Side-chain swaps in a minibinder against a Nudix hydrolase domain

The target was a Nudix hydrolase domain-containing protein from the Parcubacteria group.

Target sequence: MKTLCTIHAVAQREDGKILLLQRTDERDRPGKWNCVTGYIKEKEPAEEAVLRELQEETHLEGMLVKTADPYWFDLEGKLRMLIIASLVSVKGTDSLHIDERESRAFQWVALDDPMIQKIPSLKLCLKKLGMI

Starting binder sequence: MKLEEVLEKLEKKGIYAEIMEEKVKINGKEYLEIDLYNEKKNKMKTVFVEEKKPEKLLKIAREL

Here is the predicted structure of the unmutated complex.
Amino acid sequence: MKTLCTIHAVAQREDGKILLLQRTDERDRPGKWNCVTGYIKEKEPAEEAVLRELQEETHLEGMLVKTADPYWFDLEGKLRMLIIASLVSVKGTDSLHIDERESRAFQWVALDDPMIQKIPSLKLCLKKLGMI
Amino acid sequence: MKLEEVLEKLEKKGIYAEIMEEKVKINGKEYLEIDLYNEKKNKMKTVFVEEKKPEKLLKIAREL
Repeated sequence: MKTLCTIHAVAQREDGKILLLQRTDERDRPGKWNCVTGYIKEKEPAEEAVLRELQEETHLEGMLVKTADPYWFDLEGKLRMLIIASLVSVKGTDSLHIDERESRAFQWVALDDPMIQKIPSLKLCLKKLGMI
Repeated sequence: MKLEEVLEKLEKKGIYAEIMEEKVKINGKEYLEIDLYNEKKNKMKTVFVEEKKPEKLLKIAREL
């Protein structure tokens, strides 16, 4: 079974809201909402990948606050997705600019927003980070 | 059975669903794209079901 490692960057604003992005039609899983996610480059530390993906997808600069213990999901017995989730503190979010090739929309949501309940992968990520 | 009732039954079994905002069209039929998560078993599966036949999710979830 192959294992792929992904990072999840939960960008949190000073008011406690977190950033969600909506995938474009040009990607697989079009229209799916999640935090910033991405793959780690060759020889790249996970913490650098978190901040790089955030900057590339949103132009936000952030400060790493903490990283959860790694967790995983098995997809149909053929692939394991290993997830490294990090909380990133961001300021000055008026400069947010999404990469329209990867995302078609963004939303800042409170941690108790009902939308989170509709995204089980995100809900688990937030639980692992101790945020809910 | 309505979709909401199916989702409630799945949640009681520890299976959570994310329904994609956009439907998928295959051979002129529209399908919901749904990610099913079994958190206790660390398993996920993406499935496509017709909106009019949501009870098929219950059968799929038995195998997850």

All structures, and the effect of every sequence change, came from computer predictions rather than measurements.

The first mutant was Tyr37→Asn, in the binder's second strand, where the tyrosine lay against the target's Phe73, Pro120 and Ser121. Carrying this swap, the binder was predicted to be weaker than the starting design. It could not be placed reliably on the target, perhaps because a small polar amide cannot cover a largely nonpolar patch as a ring does. Tyr37 stayed.

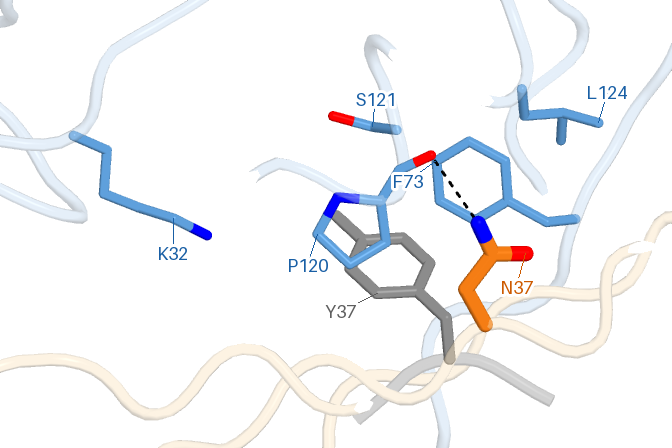
Tyr37→Asn near the target's Phe73, Pro120 and Ser121, with the old side chain gray, the new one orange and target residues blue. Here and below, any dashes link polar atoms that lie close in one sampled model; the text follows the consensus of the predictions, so the two can differ.

Next came Glu39→Leu, in a binder loop where the glutamate only grazed the target's Leu124 and Lys127. Against the starting design, this mutant won on predicted affinity. Leucine settled against the target's Phe73, whose ring probably suited a hydrocarbon better than a charge. Elsewhere, the binder's Glu21 gained a hydrogen bond to the target's Trp33, and its Glu33 lost a salt bridge to Arg29. Leu39 was carried forward.

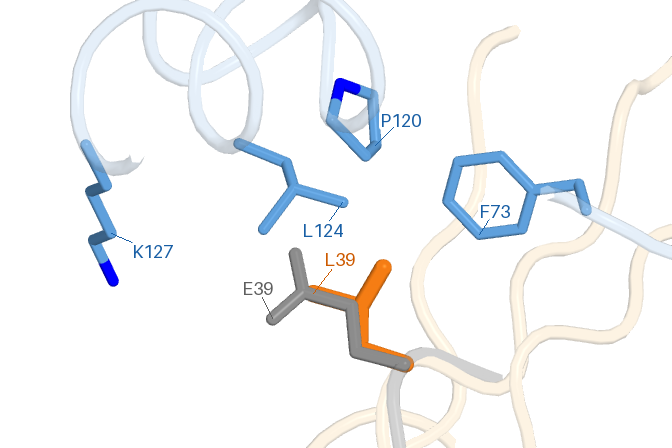
Glu39→Leu with the target's Phe73, Pro120, Leu124 and Lys127.

The following mutant combined Ile19→Val in the first strand with Glu33→Asp in the second. Ile19 had no persistent target contact, and Glu33 now only brushed the target's Arg29 and Pro30. Together, the swaps were predicted to make the binder more potent than the best design so far. Val19 likewise made no lasting contact, while Asp33 formed a salt bridge with Arg29 and the binder's Thr46 lost its hydrogen bond to that arginine. The shorter acid may have placed its charge better, but neither swap was tested alone. Both were kept.

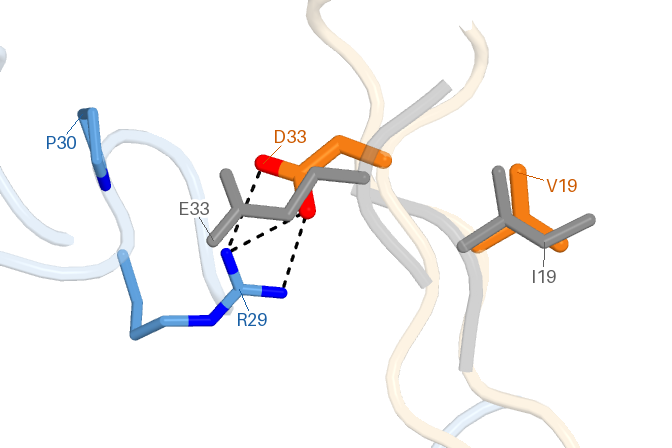
Glu33→Asp and Ile19→Val, with the target's Arg29 and Pro30.

Glu22→Pro changed a first-strand residue that formed a salt bridge with the target's Arg104 but also sat near the like-charged Asp25. Relative to the best design so far, the swap weakened the modelled interaction. Proline made no consistent contact, and neighboring Glu21 lost its hydrogen bonds to the target's Gln22 and Trp33. Besides removing the charge, proline may have distorted the strand, since it lacks a backbone NH. Glu22 remained.

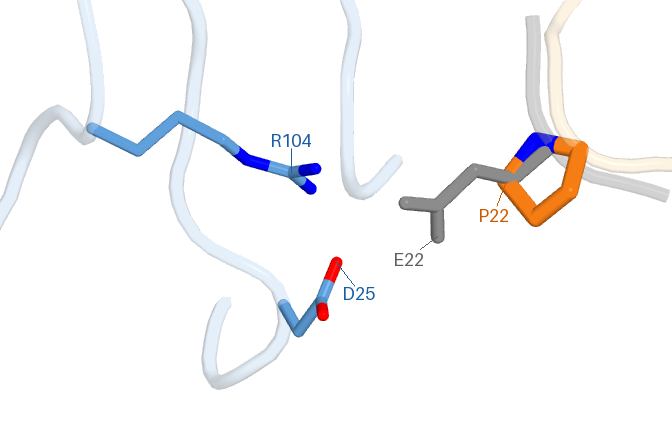
Glu22→Pro with the target's Asp25 and Arg104.

Glu21→Gln took the charge off the first-strand residue that hydrogen-bonded to the target's Gln22 and Trp33. Of this mutant and the best design so far, the better predicted binder was the latter, by a wide margin. No dependable bound arrangement emerged. An amide accepts hydrogen bonds less strongly than a carboxylate, and this version of the binder may have relied on those bonds. The swap was dropped.

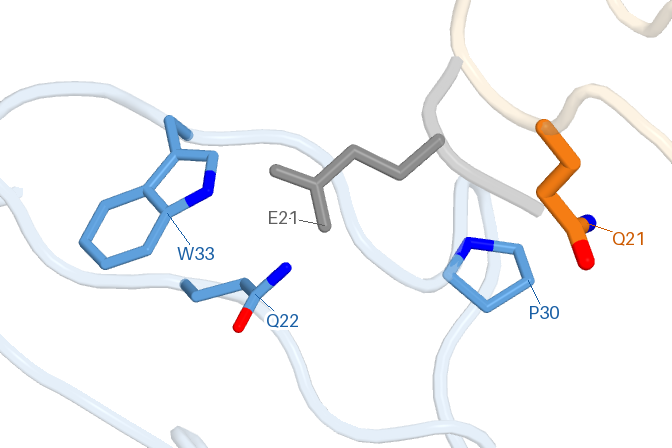
Glu21→Gln with the target's Gln22, Pro30 and Trp33.

Asp33→Thr replaced the second-strand acid paired with the target's Arg29. This mutant was expected to bind less tightly than the best design so far. Threonine hardly reached the arginine, and new contacts from the binder's Glu22 to Pro30 and Met44 to Phe73 evidently did not compensate. The lost charge pairing was the likely cause, and Asp33 stayed.

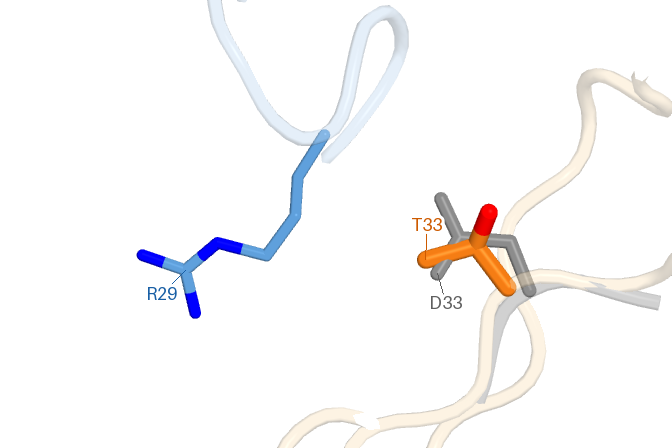
Asp33→Thr with the target's Arg29.

Glu21→Ala cut the binder's hydrogen-bonding partner for the target's Gln22 and Trp33 down to a methyl group. With alanine there, the binder was probably much weaker than the best design so far, according to the prediction. Its position on the target became uncertain, again suggesting that the design at this stage depended on those bonds. Glu21 was retained.

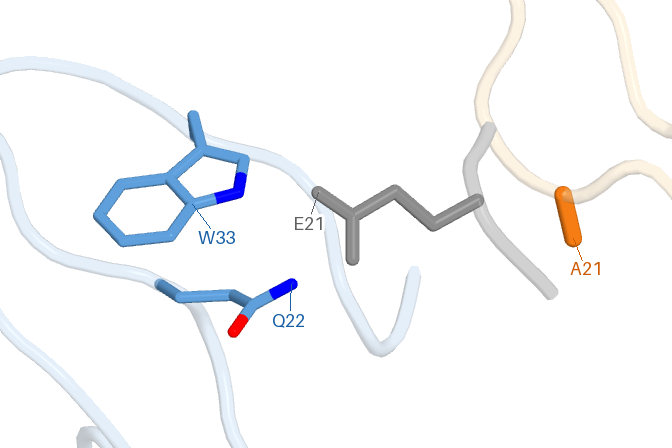
Glu21→Ala, laid onto the earlier design's pose, with the target's Gln22 and Trp33.

Lys45→Ile altered a third-strand residue resting against the target's Glu76. Against the best design so far, the mutant roughly tied on computed affinity. Isoleucine rested against Glu76 too, which suggested that the contact owed more to the lysine's carbon chain than to its charge. The swap was not adopted.

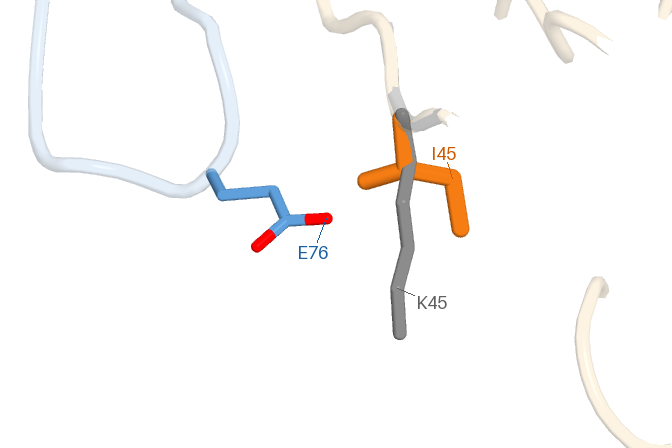
Lys45→Ile with the target's Glu76.

Asn42→His was also in the third strand, where the asparagine leaned on the target's Trp72 and made a backbone-to-backbone hydrogen bond with Asp74. In the prediction, this swap rendered the binder more potent than the best design so far. Histidine preserved those contacts and added a hydrogen bond to the backbone of Trp72. A ring that offers both a flat surface and polar nitrogens plausibly suited this exposed strand. His42 was carried forward.

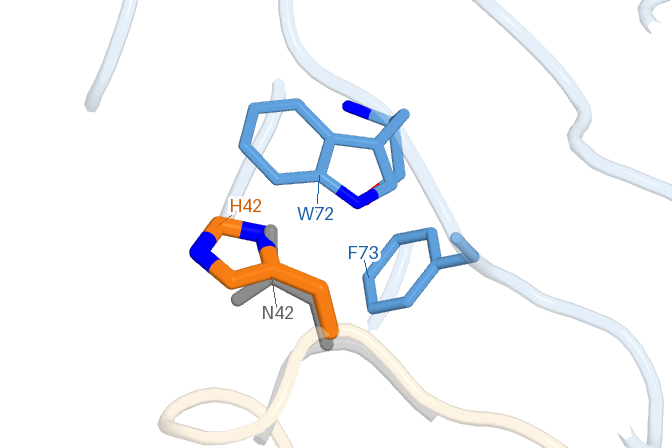
Asn42→His with the target's Trp72 and Phe73.

Further along that strand came Met44→Asn. The methionine lay against the target's Leu75, and its backbone hydrogen-bonded to that of Asp74. Relative to the best design so far, the predicted interaction became far weaker, with no trustworthy placement of the binder. Asparagine could in principle make the same backbone bond, so the loss of nonpolar cover for Leu75, or asparagine's poorer fit to strands, seemed the likelier cause. Met44 stayed.

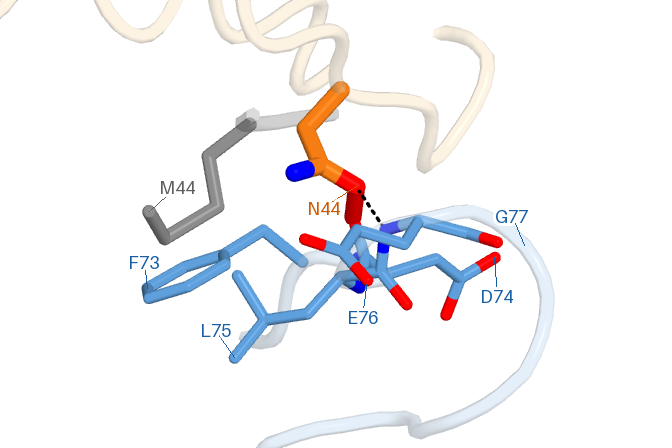
Met44→Asn with the target's Phe73, Asp74, Leu75 and Glu76.

Glu21→Gln was then tried in the binder containing His42, where the glutamate still bonded to the target's Gln22 and Trp33. Of the two designs, the best design so far was predicted to bind much better. Glutamine lay against the target's Arg29 and Pro30 instead. The binder's Met44 gained contact with Phe73, but its Glu22 moved away from Asp25 and lost the salt bridge to Arg104, and its Asp35 lost the one to Lys32. This design apparently could not absorb those losses, and the swap was discarded.

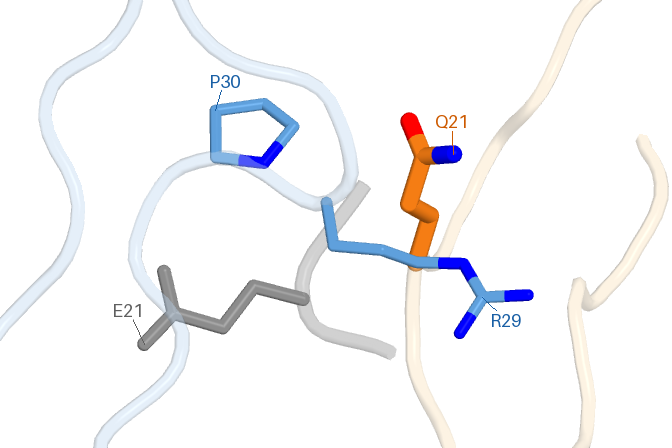
Glu21→Gln, with the old binder laid onto the new pose, beside the target's Arg29 and Pro30.

Leu39→Met returned to the binder loop, where leucine touched the target's Phe73. This mutant was expected to bind more tightly than the best design so far. Methionine held on to Phe73 and also reached Pro120 and Leu124. Its longer, flexible chain probably filled the nonpolar space between the target's strand and helix better than either branched leucine or charged glutamate. Met39 was kept.

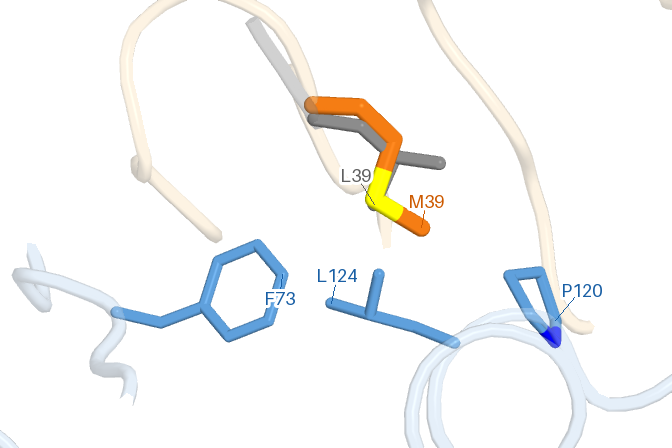
Leu39→Met with the target's Phe73, Pro120 and Leu124.

Asn38→Trp put a large ring in the second strand, at a residue that only skimmed the target's Phe73. Carrying it, the binder was predicted to be far weaker than the best design so far, and its binding position was unresolved. The slight original contact did not explain so large an effect, though the added bulk may have disturbed the binder itself. Asn38 remained.

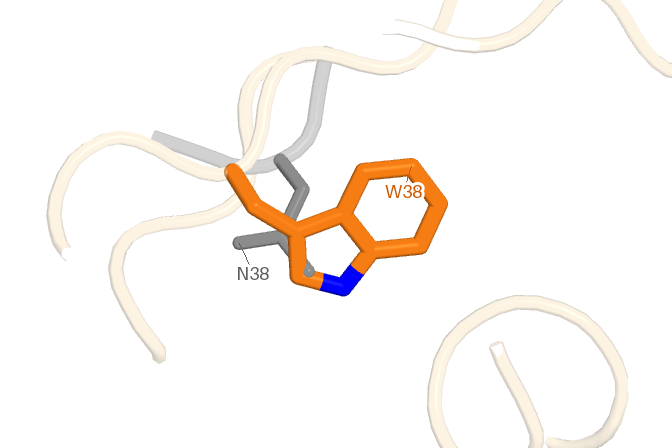
Asn38→Trp, with no target residue close enough to be drawn.

Met20→Trp and Thr46→Trp came together. Met20, in the first strand, lay against the target's Arg29 and Lys32, while Thr46, in the third, scarcely met Arg29. Against the best design so far, the double mutant lost heavily on predicted affinity. Trp20 contacted the target's Lys32 and Trp33, and Trp46 its Arg29 and Leu75. The binder's Glu18 gained hydrogen bonds to Ser121 but stopped resting on Lys32, while its Glu21 and Tyr37 lost hydrogen bonds to Trp33 and Lys32, respectively. The bulky rings may have pushed the interface out of alignment, though neither could be blamed individually. Neither was kept.

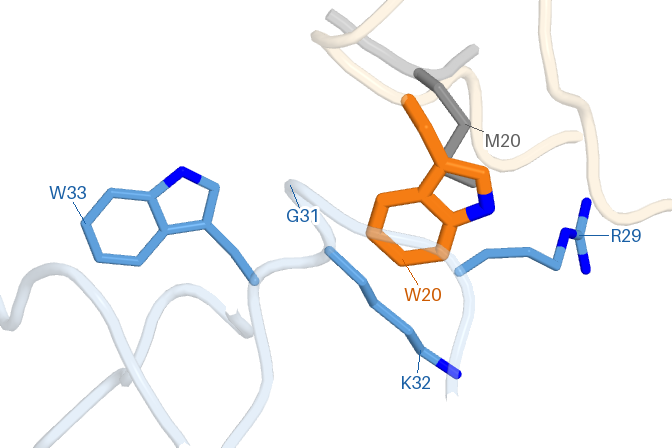
Met20→Trp with the target's Arg29, Gly31, Lys32 and Trp33.

Glu21→Gln was next made in the binder containing Met39, again replacing the partner of the target's Gln22 and Trp33. The swap was predicted to make this binder more potent than the best design so far. Glutamine rested against the target's Arg29, and the binder's Glu18 gained hydrogen bonds to the side chain and backbone of Ser121. The binder's Glu22 lost its salt bridge to Arg104, and its Asp35 and Tyr37 lost their bonds to Lys32. Only Met39 distinguished this mutant from the previous Gln21 mutant, so a firmer nonpolar anchor may have let the binder do without the glutamate's bonds. Variation between predictions could also have contributed. Gln21 was carried forward.

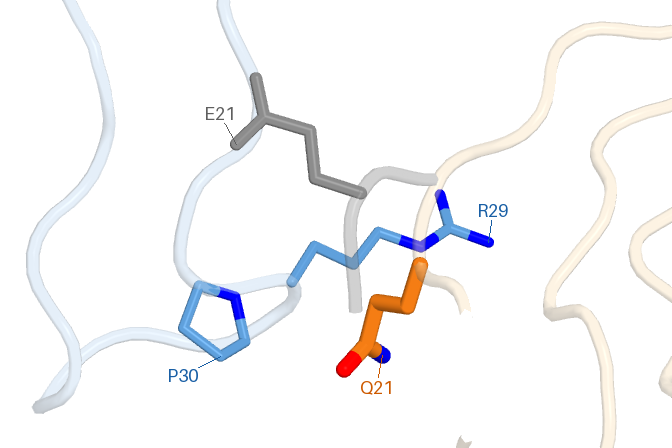
Glu21→Gln, with the old binder laid onto the new pose, near the target's Arg29 and Pro30.

Lys45→Tyr revisited the third-strand contact with the target's Glu76. Relative to the best design so far, it made the computed interaction much weaker, leaving no credible placement of the binder. Since isoleucine had been tolerated in an earlier design, the large, rigid ring seemed a likelier problem than the missing charge. Lys45 stayed.

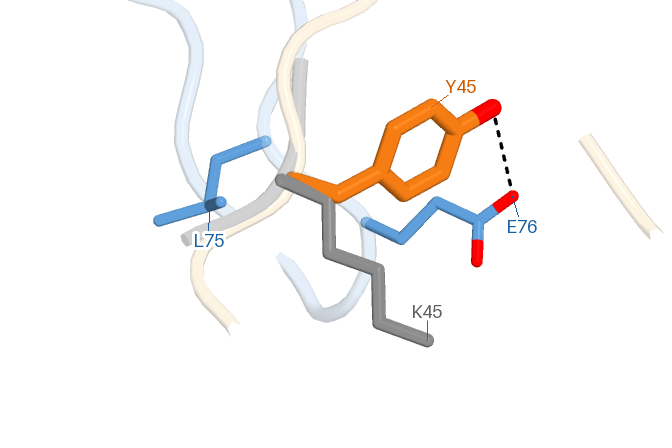
Lys45→Tyr with the target's Leu75 and Glu76.

Glu18→Leu and Gln21→Met were combined in the first strand. Glu18 lay against the target's Lys32, Ile119 and Pro120, formed a salt bridge with Lys32 and hydrogen-bonded to Ser121, while Gln21 touched Arg29. Of this mutant and the best design so far, the latter was by far the better predicted binder. The mutant had no well-defined position on the target. Leucine could not supply Glu18's polar bonds, a plausible cause, but the effects of the swaps were not separated. Both were dropped.

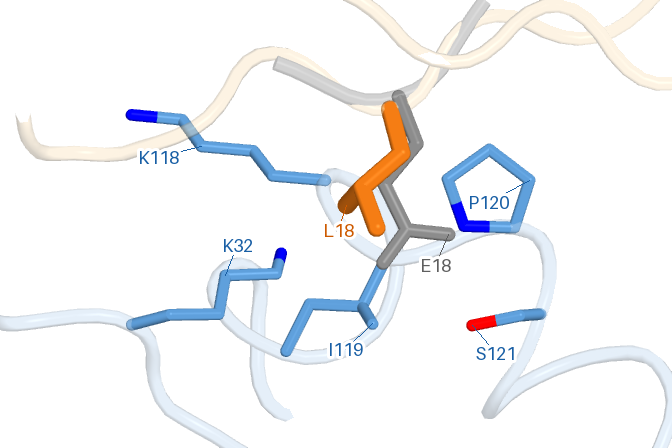
Glu18→Leu, laid onto the earlier design's pose, with the target's Lys32, Ile119, Pro120 and Ser121.

The best design overall carried Ile19→Val, Glu21→Gln, Glu33→Asp, Glu39→Met and Asn42→His. It was predicted to bind far better than the starting design, with a confidently modelled interface.

Final binder sequence: MKLEEVLEKLEKKGIYAEVMQEKVKINGKEYLDIDLYNMKKHKMKTVFVEEKKPEKLLKIAREL

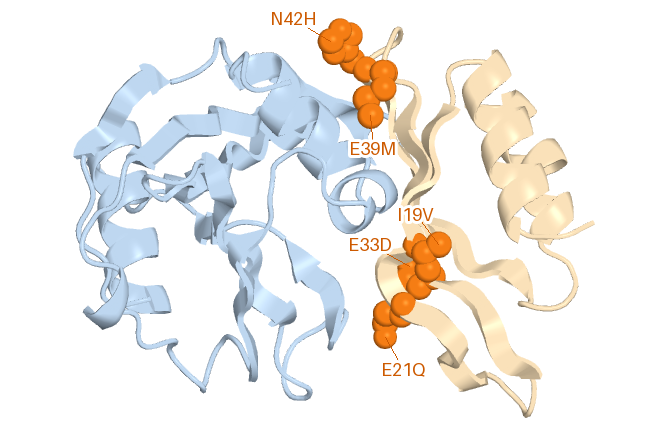
The final complex, with the target pale blue, the binder pale orange and side chains that differ from the start as orange spheres.

For this target, the predictions favored covering the nonpolar patch around Phe73, Pro120 and Leu124 with an aromatic ring at binder position 37 and a long, flexible hydrophobic chain at 39, with Tyr16 also resting on Pro120. They favored a binder strand bonded to the backbone of the target's Asp74, with histidine at 42 beside Trp72 and methionine at 44 over Leu75. Acids suited the target's basic residues: the binder's Asp33 and Asp35 paired with Arg29, and its Glu18 with Lys32 while also bonding to Ser121. Binder position 21 depended on context, preferring glutamate in earlier designs and glutamine once Met39 was present.

The predictions disfavored small polar residues at binder positions 37 and 44, threonine in place of the acid at 33, proline at 22, and the joint replacement of 18 and 21 with hydrophobic residues. They also argued against adding large rings at 38, at 45, or at 20 and 46 together.